Researcher: The target is an ABM domain-containing protein from Pseudomonadota: MSEAIAVIATVQARPGLEAEVEAIIRPCVIATRQESGCKLYAVHTDPGHPGRFVFIEQWASREALAAHERQAHFLAMVDAFQTRLQGPLQVQILRELI

The starting nanobody, numbered sequentially like the target, is: DVQLVESGGGLVQAGGSLRLSCAASGFDDWLDKMYWGRQAPGKGREWVSDIREEDNTMYYASSVKGRFTISRDNAKNTLYLQMNNLKPEDTALYYCVKRLIGKSFYEMVWGQGTQVTVSS

Predicted structure:
């Protein structure tokens, strides 16, 4: 399989649903950190943008990311997001240059 | 407008076979980034099978490997799931999912699903 990859994902909760979205994210983070292909999985808030959550992730390979996207904890989080986000998720999948 | 329409479900006795179809429309002509999932009564969604776009490698959940075969027809924008030797635990709503990929966003589109019921 190929090189390690990084992912930046941004999630914006609908107004009033910020705490609910955080609660949905927490169990997914805990389970994701146990995946053998997960090198980094951390979710951050942005103090200037209430309800914005930024995922900073590193995966051992593209296959590791694909395996993550097959997991029950990932599918549960995405399903719960369907009615609670303002706009779509914003995702950048990046290859390490240096 | 992206639409996913599943068909081919039904009632079948254990040991039987069904072939599911997922017709995709409303965007690109390719079927990359699509997979089959299922949801049994009272349970969460479960990934079942997908095809890796780079080399057409087929992946299966351990519970269905050896019994289910995924395939695709790019000319018809259709994803298939051949299900053989069905078991009662395969009873679920089967759906296809397409991941939308753009420069700045990523989201999933879900089909309505087709019911598969396997009697013992």
């Amino acid at each position: 399989m190929s090189e390690a990859i990084a992912v930046i994902a941004t999630v914006q909760a609908r107004p009033g649903l910020e705490a609910e979205v955080e609660a949905i994210i927490r169990p997914c983070v805990i389970a994701t950190r146990q995946e053998s292909g997960c090198k980094l999985y951390a979710v951050h808030t942005d103090p200037g943008h209430p309800g914005r959550f930024v995922f900073i992730e590193q995966w051992a390979s593209r296959e590791a990311l694909a395996a993550h996207e097959r997991q029950a904890h990932f599918l549960a989080m995405v399903d719960a997001f369907q009615t609670r986000l303002q706009g779509p998720l914003q995702v950048q999948i990046l290859r390490e240059l240096i | 407008d992206v639409q996913l329409v599943e068909s081919g479900g039904g009632l079948v006795q254990a040991g039987g076979s069904l072939r599911l179809s997922c017709a995709a429309s409303g965007f690109d002509d390719w079927l990359d980034k699509m997979y089959w999932g299922r949801q049994a009564p009272g349970k969460g969604r479960e990934w079942v099978s997908d095809i890796r776009e780079e080399d057409n490698t087929m992946y299966y959940a351990s519970s269905v490997k050896g019994r289910f075969t995924i395939s695709r027809d790019n000319a018809k924008n259709t994803l298939y799931l051949q299900m053989n030797n069905l078991k009662p635990e395969d009873t679920a709503l089967y759906y296809c999912v397409k991941r939308l990929i753009g420069k700045s966003f990523y989201e999933m589109v879900w089909g309505q699903g087709t019911q598969v019921t396997v009697s013992s």

Modeller: All structures and binding effects here are computed predictions rather than measurements.

Researcher: The nanobody's CDR3 residue S104 only grazes target L89, Q90 and V91. What does S104G do?

Modeller: It ranks higher and becomes the current lead. G104 forms a backbone hydrogen bond with target V91, perhaps because glycine fits closer to that strand. Binder E54 loses its salt bridge to target R62.

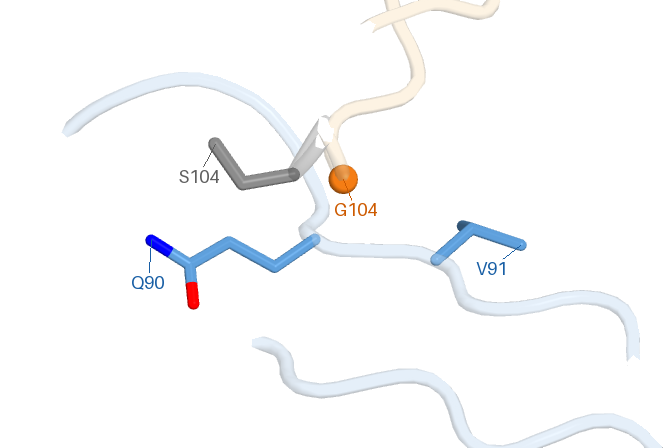
S104G is shown with target Q90 and V91 (old side chain gray, new residue orange, target blue). Here and below, any dashes link polar atoms that lie close in one sampled model; only those that persist from model to model count as bonds in the text.

Researcher: And R52F/F105A/Y106R? CDR2's R52 pairs with target E63, while F105 contacts target P88 and Y106 meets target L89 and V91.

Modeller: Predicted binding is reduced. R106 gains a salt bridge to target E69 and E54 regains its own, but losing the pairing with target E63, the packing at 105 and G104's hydrogen bond probably costs more.

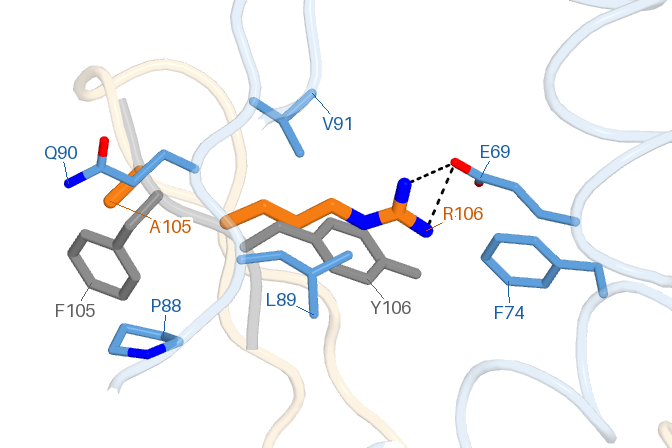
Y106R/F105A is shown with target E69, P88, L89 and V91.

Researcher: D50 and R99 form salt bridges with target R70 and E69, respectively. What about D50W/R99H?

Modeller: It ranks far lower, with no reliable placement on the target. Removing both complementary charges is a plausible cause.

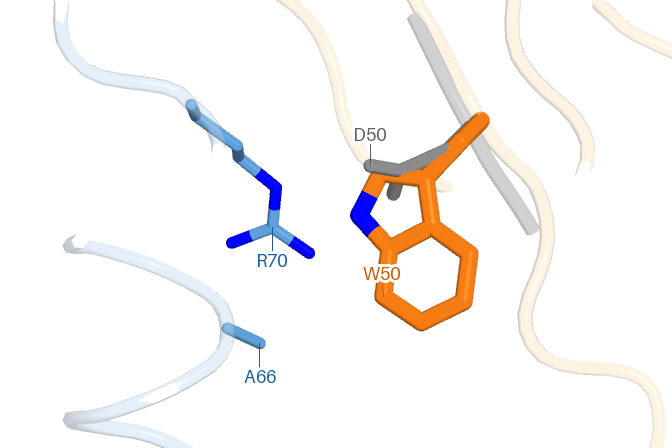
D50W is overlaid on the earlier pose beside target A66 and R70.

Researcher: How does Y59W/G104W/Y106E fare? Y59 rests against target R70, while G104 and Y106 bond to the target backbone at V91 and L89.

Modeller: It is predicted to weaken binding greatly. No dependable pose emerges, so crowding by tryptophan and a charge beside hydrophobic residues are only possible explanations.

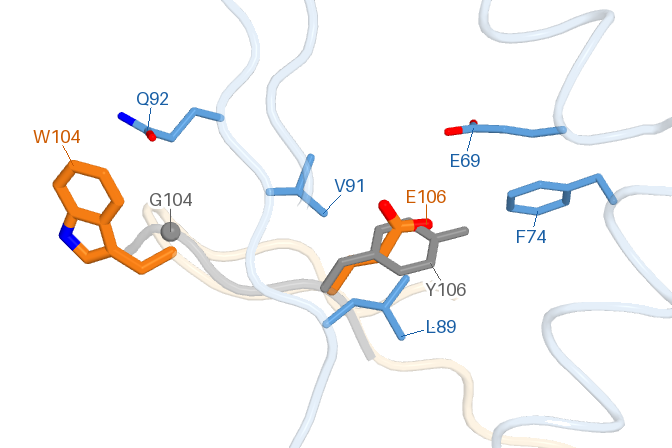
Y106E/G104W appears with target E69, F74, L89 and V91.

Researcher: K33E/G104F/Y106L changes those same backbone partners, plus CDR1's K33, which has no stable contact. What happens?

Modeller: This mutant ranks lower. Both backbone bonds survive and F104 touches target Q92, but L106 lacks tyrosine's packing against target V91. E33 also sits near target E69, and their like charges may repel.

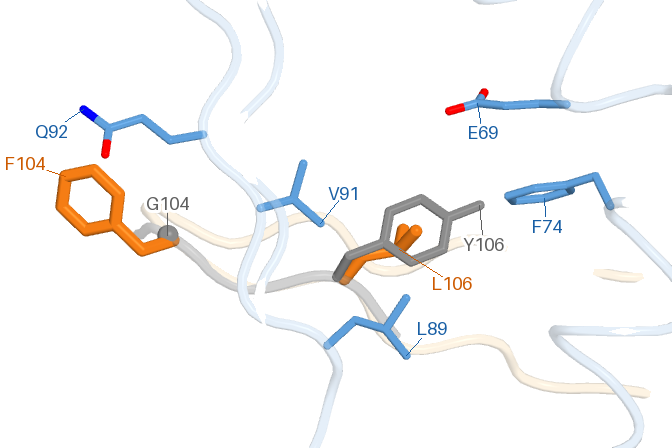
Y106L/G104F appears with target L89, V91 and Q92.

Researcher: What of W30S/F105L/Y106F? W30 has no lasting contact, F105 touches target P88, and Y106 meets target L89 and V91.

Modeller: Predicted binding is improved, making this the current lead. S30 stays unengaged, while L105 and F106 keep the old contacts and add packing against target Q90 and L89, respectively. Dropping tyrosine's hydroxyl may suit this hydrophobic patch, though no mutation is isolated.

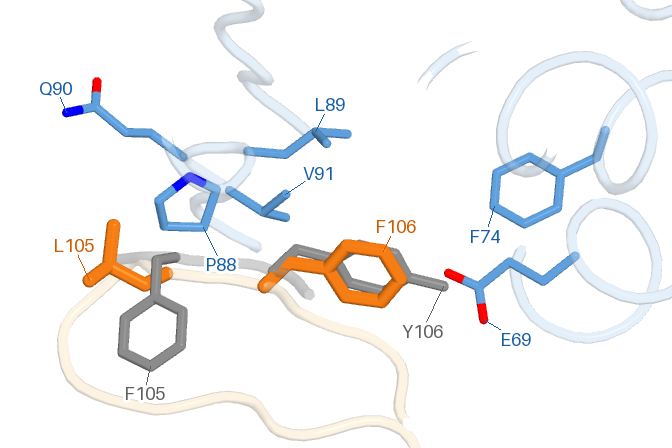
Y106F/F105L is shown with target P88, L89, Q90 and V91.

Researcher: In L31K/I101L/M108L, only M108 starts with a steady contact, to target V78. How does it compare?

Modeller: It ranks higher, and all three mutations carry forward. L101 now lies against target V91 and I93, L108 still meets target V78, and K31 remains free. The added hydrophobic contact is a likely contributor.

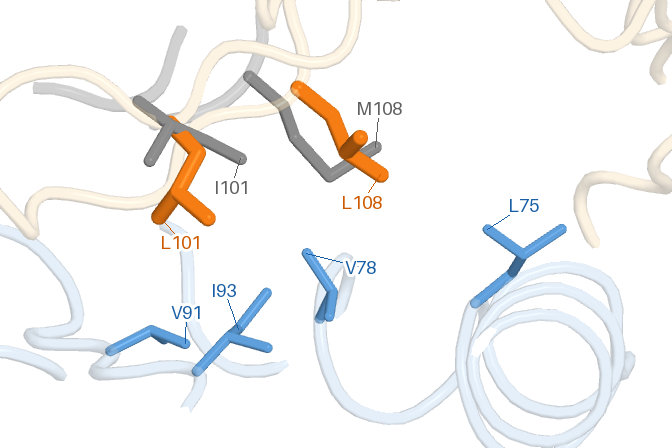
I101L/M108L is shown with target V78, V91 and I93.

Researcher: What does D50T do alone, at the salt bridge to target R70?

Modeller: Predicted binding is sharply reduced, and the pose is uncertain. Neutral threonine cannot form a salt bridge, suggesting that aspartate is an anchor here.

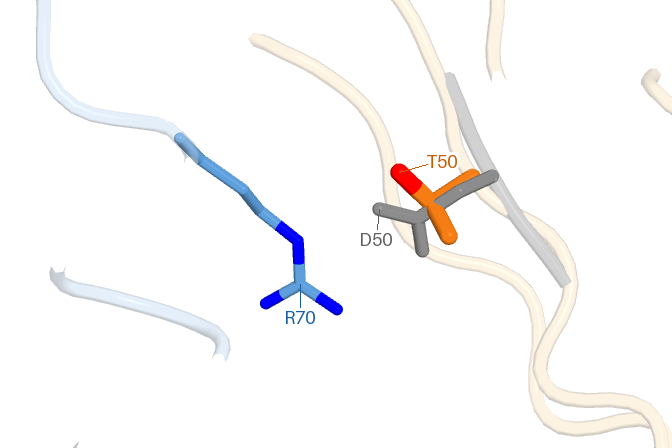
D50T is overlaid on the earlier pose beside target R70.

Researcher: And R52K/R99H/F106V? The arginines pair with target E63 and E69, and F106 contacts target F74, L89 and V91.

Modeller: It ranks far lower. The pose shifts: K52 keeps its salt bridge, but H99 only brushes target E69, which pairs with binder K33 instead. V106 moves to target V91 and I93, while L101 and G104 lose their contacts. The gains apparently cannot offset this CDR3 rearrangement.

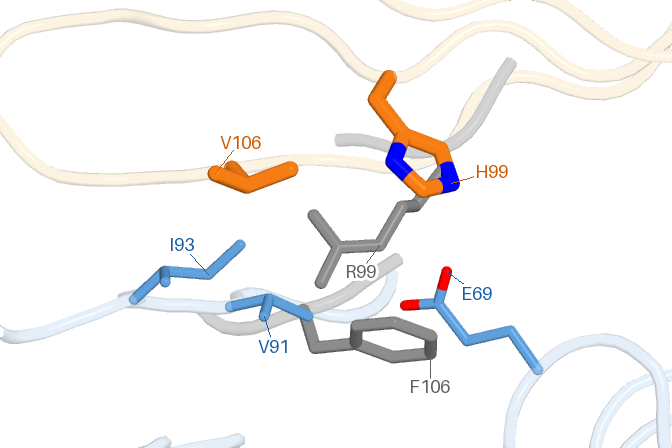
F106V/R99H appears with target E69, V91 and I93, with the old binder overlaid on the new pose.

Researcher: Neither D32 nor L100 touches the target consistently. What comes of D32Y/L100S?

Modeller: It is predicted to strengthen binding and becomes the current lead. Neither new residue makes a steady contact, so the interface offers no explanation.

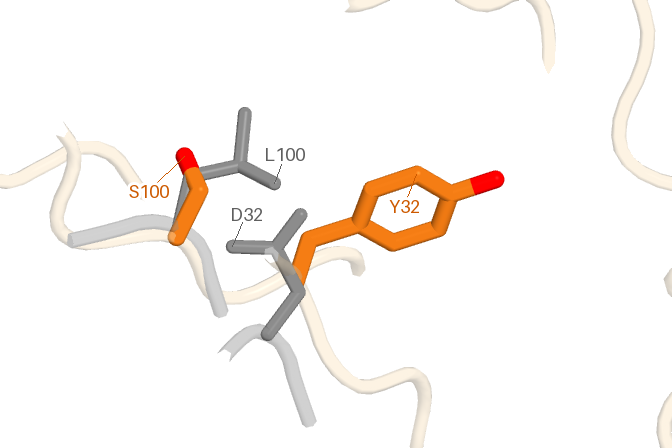
D32Y/L100S is shown with no target residue close enough to draw.

Researcher: How about Y35W/D50Q? Y35 skims target L75, and D50 pairs with target R70.

Modeller: The mutant ranks far lower and cannot be placed reliably. Position 50 again loses its charge, which may be enough, so tryptophan's role is unclear.

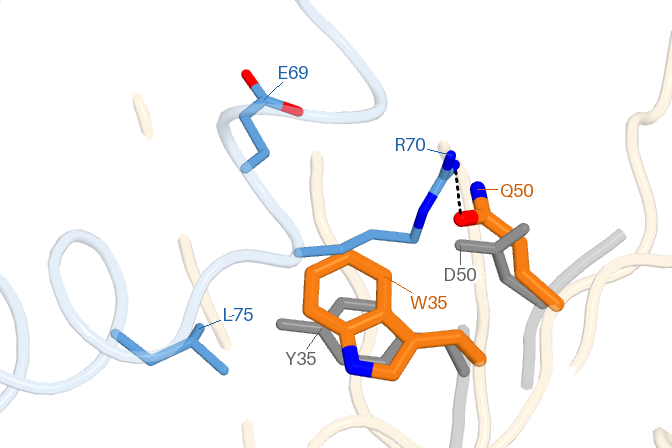
D50Q/Y35W appears with target E69, R70 and L75.

Researcher: Y35K/Y59R/L105Q alters that light contact, along with packing against target R70 and P88. What is the result?

Modeller: It is predicted to impair binding severely. Without a trustworthy pose, positive charges near target R70 and a more polar residue at binder position 105 remain tentative causes.

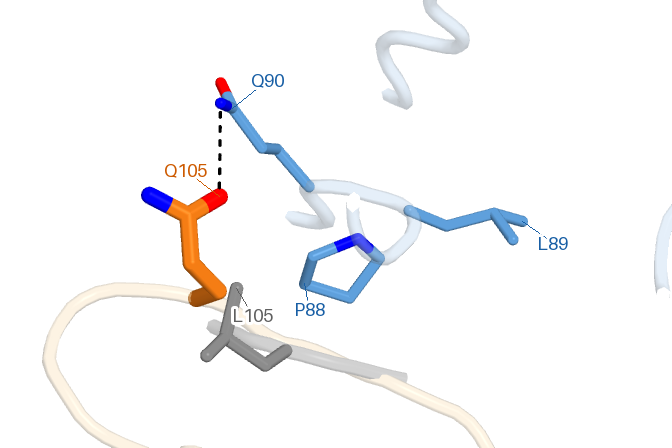
L105Q is shown with target P88, L89 and Q90.

Researcher: And K33E/R52K/E54Y? K33 is unengaged, while R52 and E54 pair with target E63 and R62 in the current lead.

Modeller: Predicted binding is reduced. None of the new residues holds a contact, so the two missing salt bridges are the likely cost.

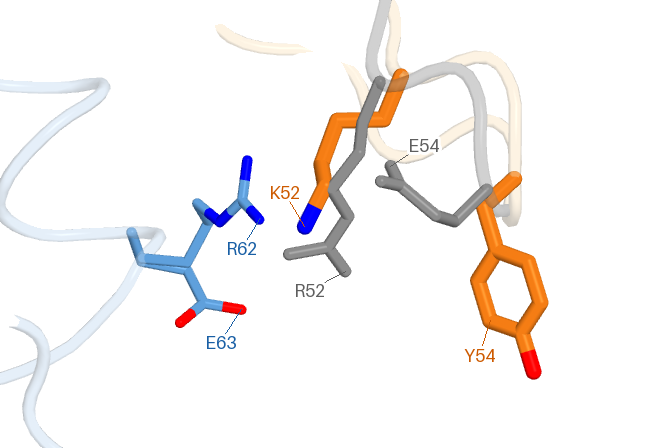
R52K/E54Y is shown with target R62 and E63.

Researcher: What about R99Y alone, at the salt bridge to target E69?

Modeller: It ranks far lower. Tyrosine hydrogen-bonds to target E69, probably a poor substitute for a charge pair. Binder W110 gains contact with target Q82, but F106 loses target F74.

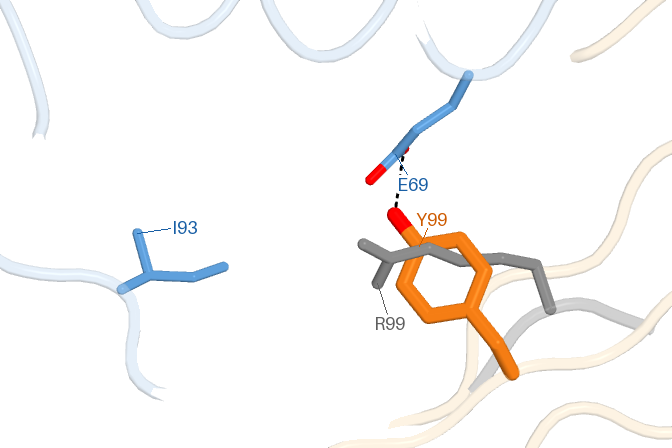
R99Y appears with target E69 and I93.

Researcher: How does L101F/G104S/L105F compare? L101 touches target V91 and I93, G104 bonds to target V91, and L105 meets target P88.

Modeller: It is predicted to weaken binding. S104 and F105 preserve their positions' contacts, so the backbone bond does not require glycine. F101 makes no stable contact, which may explain the decline.

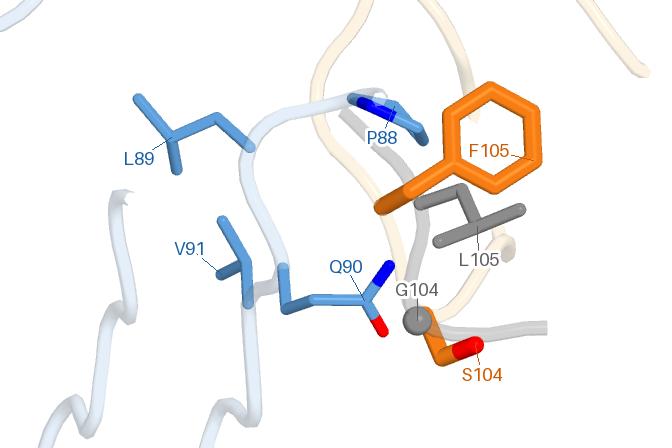
L105F/G104S appears with target P88 and V91.

Researcher: G104L/L105M/F106Y changes the stretch touching target F74, P88, L89 and V91. What follows?

Modeller: Predicted binding is greatly reduced. Both backbone bonds persist, L104 reaches target Q92 and M105 keeps target P88. However, Y106 loses packing against target F74 and L89, and L101 loses target V91. E54's salt bridge also disappears and K33 nears like-charged target R70, suggesting that added bulk disturbs the wider fit.

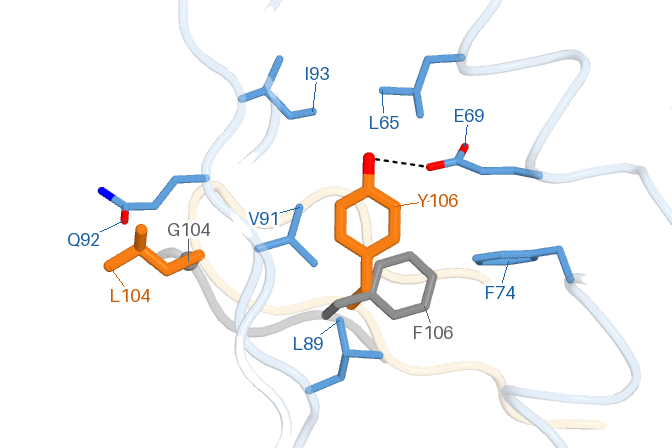
F106Y/G104L is shown with target F74, L89, V91 and Q92.

Researcher: And L101I/G104L? Both original residues contact target V91, and L101 also meets target I93.

Modeller: This ranks far lower. L104 keeps the backbone bond and touches target Q92, but I101 disengages, perhaps because it branches closer to the backbone. Again E54 loses its salt bridge and K33 approaches target R70.

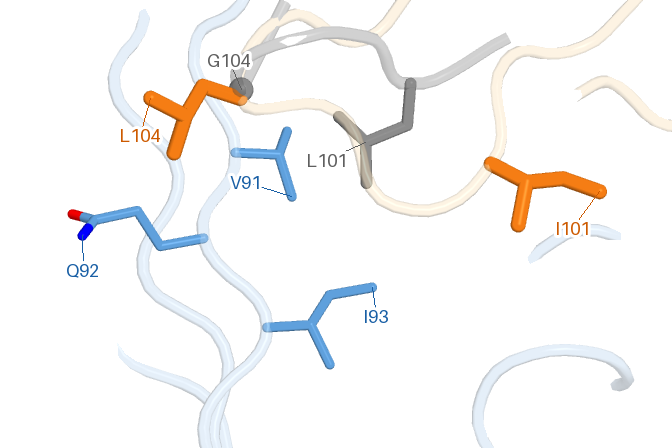
G104L/L101I is shown with target V91, Q92 and I93.

Researcher: What does R99K/F106V/L108V do? R99 pairs with target E69, F106 contacts target F74, L89 and V91, and L108 touches target V78.

Modeller: It is predicted to impair binding greatly. K99 keeps the salt bridge and L105 gains target Q90, but V106 retains only its backbone bond and packing against target V91. Binder V108, L101 and E54 lose their contacts. The valines may be too short to fill this surface.

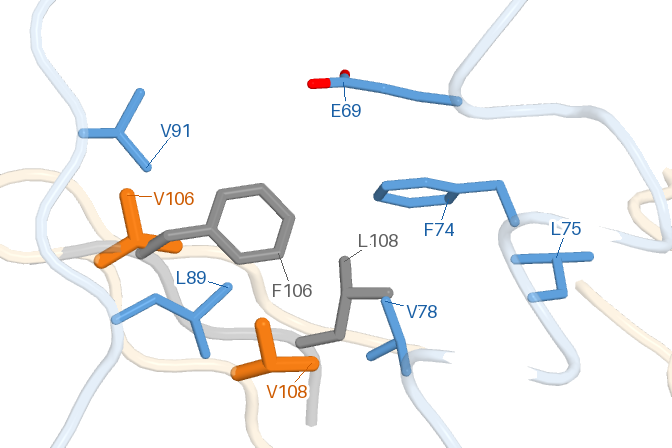
F106V/L108V appears with target F74, V78, L89 and V91.

Researcher: Which design ranks highest overall?

Modeller: The one carrying W30S/L31K/D32Y/L100S/I101L/S104G/F105L/Y106F/M108L ranks far above the start, with a confidently predicted interface: DVQLVESGGGLVQAGGSLRLSCAASGFDDSKYKMYWGRQAPGKGREWVSDIREEDNTMYYASSVKGRFTISRDNAKNTLYLQMNNLKPEDTALYYCVKRSLGKGLFELVWGQGTQVTVSS

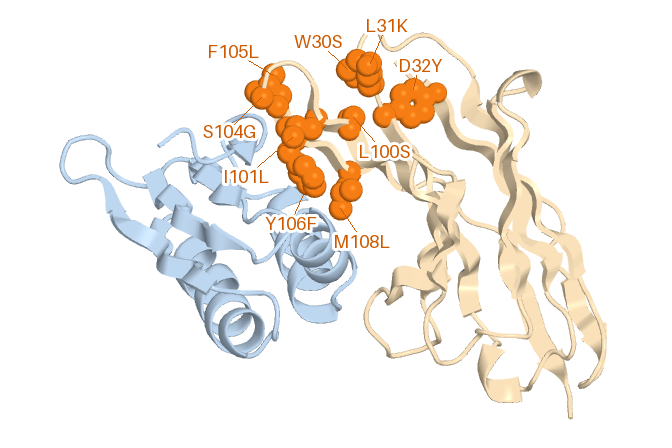
The final complex shows the target in pale blue and the binder in pale orange, with changed side chains as orange spheres.

Researcher: What does this target want from a binder?

Modeller: Against its helices, the predictions favor complementary charges. Single mutations most clearly support binder D50 opposite target R70 and binder R99 opposite target E69. Binder R45, R52 and E54 add salt bridges to target D79, E63 and R62, while the aromatic W47 and Y59 lie against target R70.

In CDR3, they favor well-fitted hydrophobic side chains: L101 on target V91 and I93, L105 on target P88, F106 on target F74, L89 and V91, and L108 on target V78. Binder G104 and F106 supply backbone bonds to target V91 and L89.

They argue against neutralizing binder positions 50 or 99. Less certainly, since these mutations come in combinations, they disfavor bulk at 104, isoleucine or phenylalanine at 101, charged or smaller residues at 106, valine at 108 and glutamate at 33.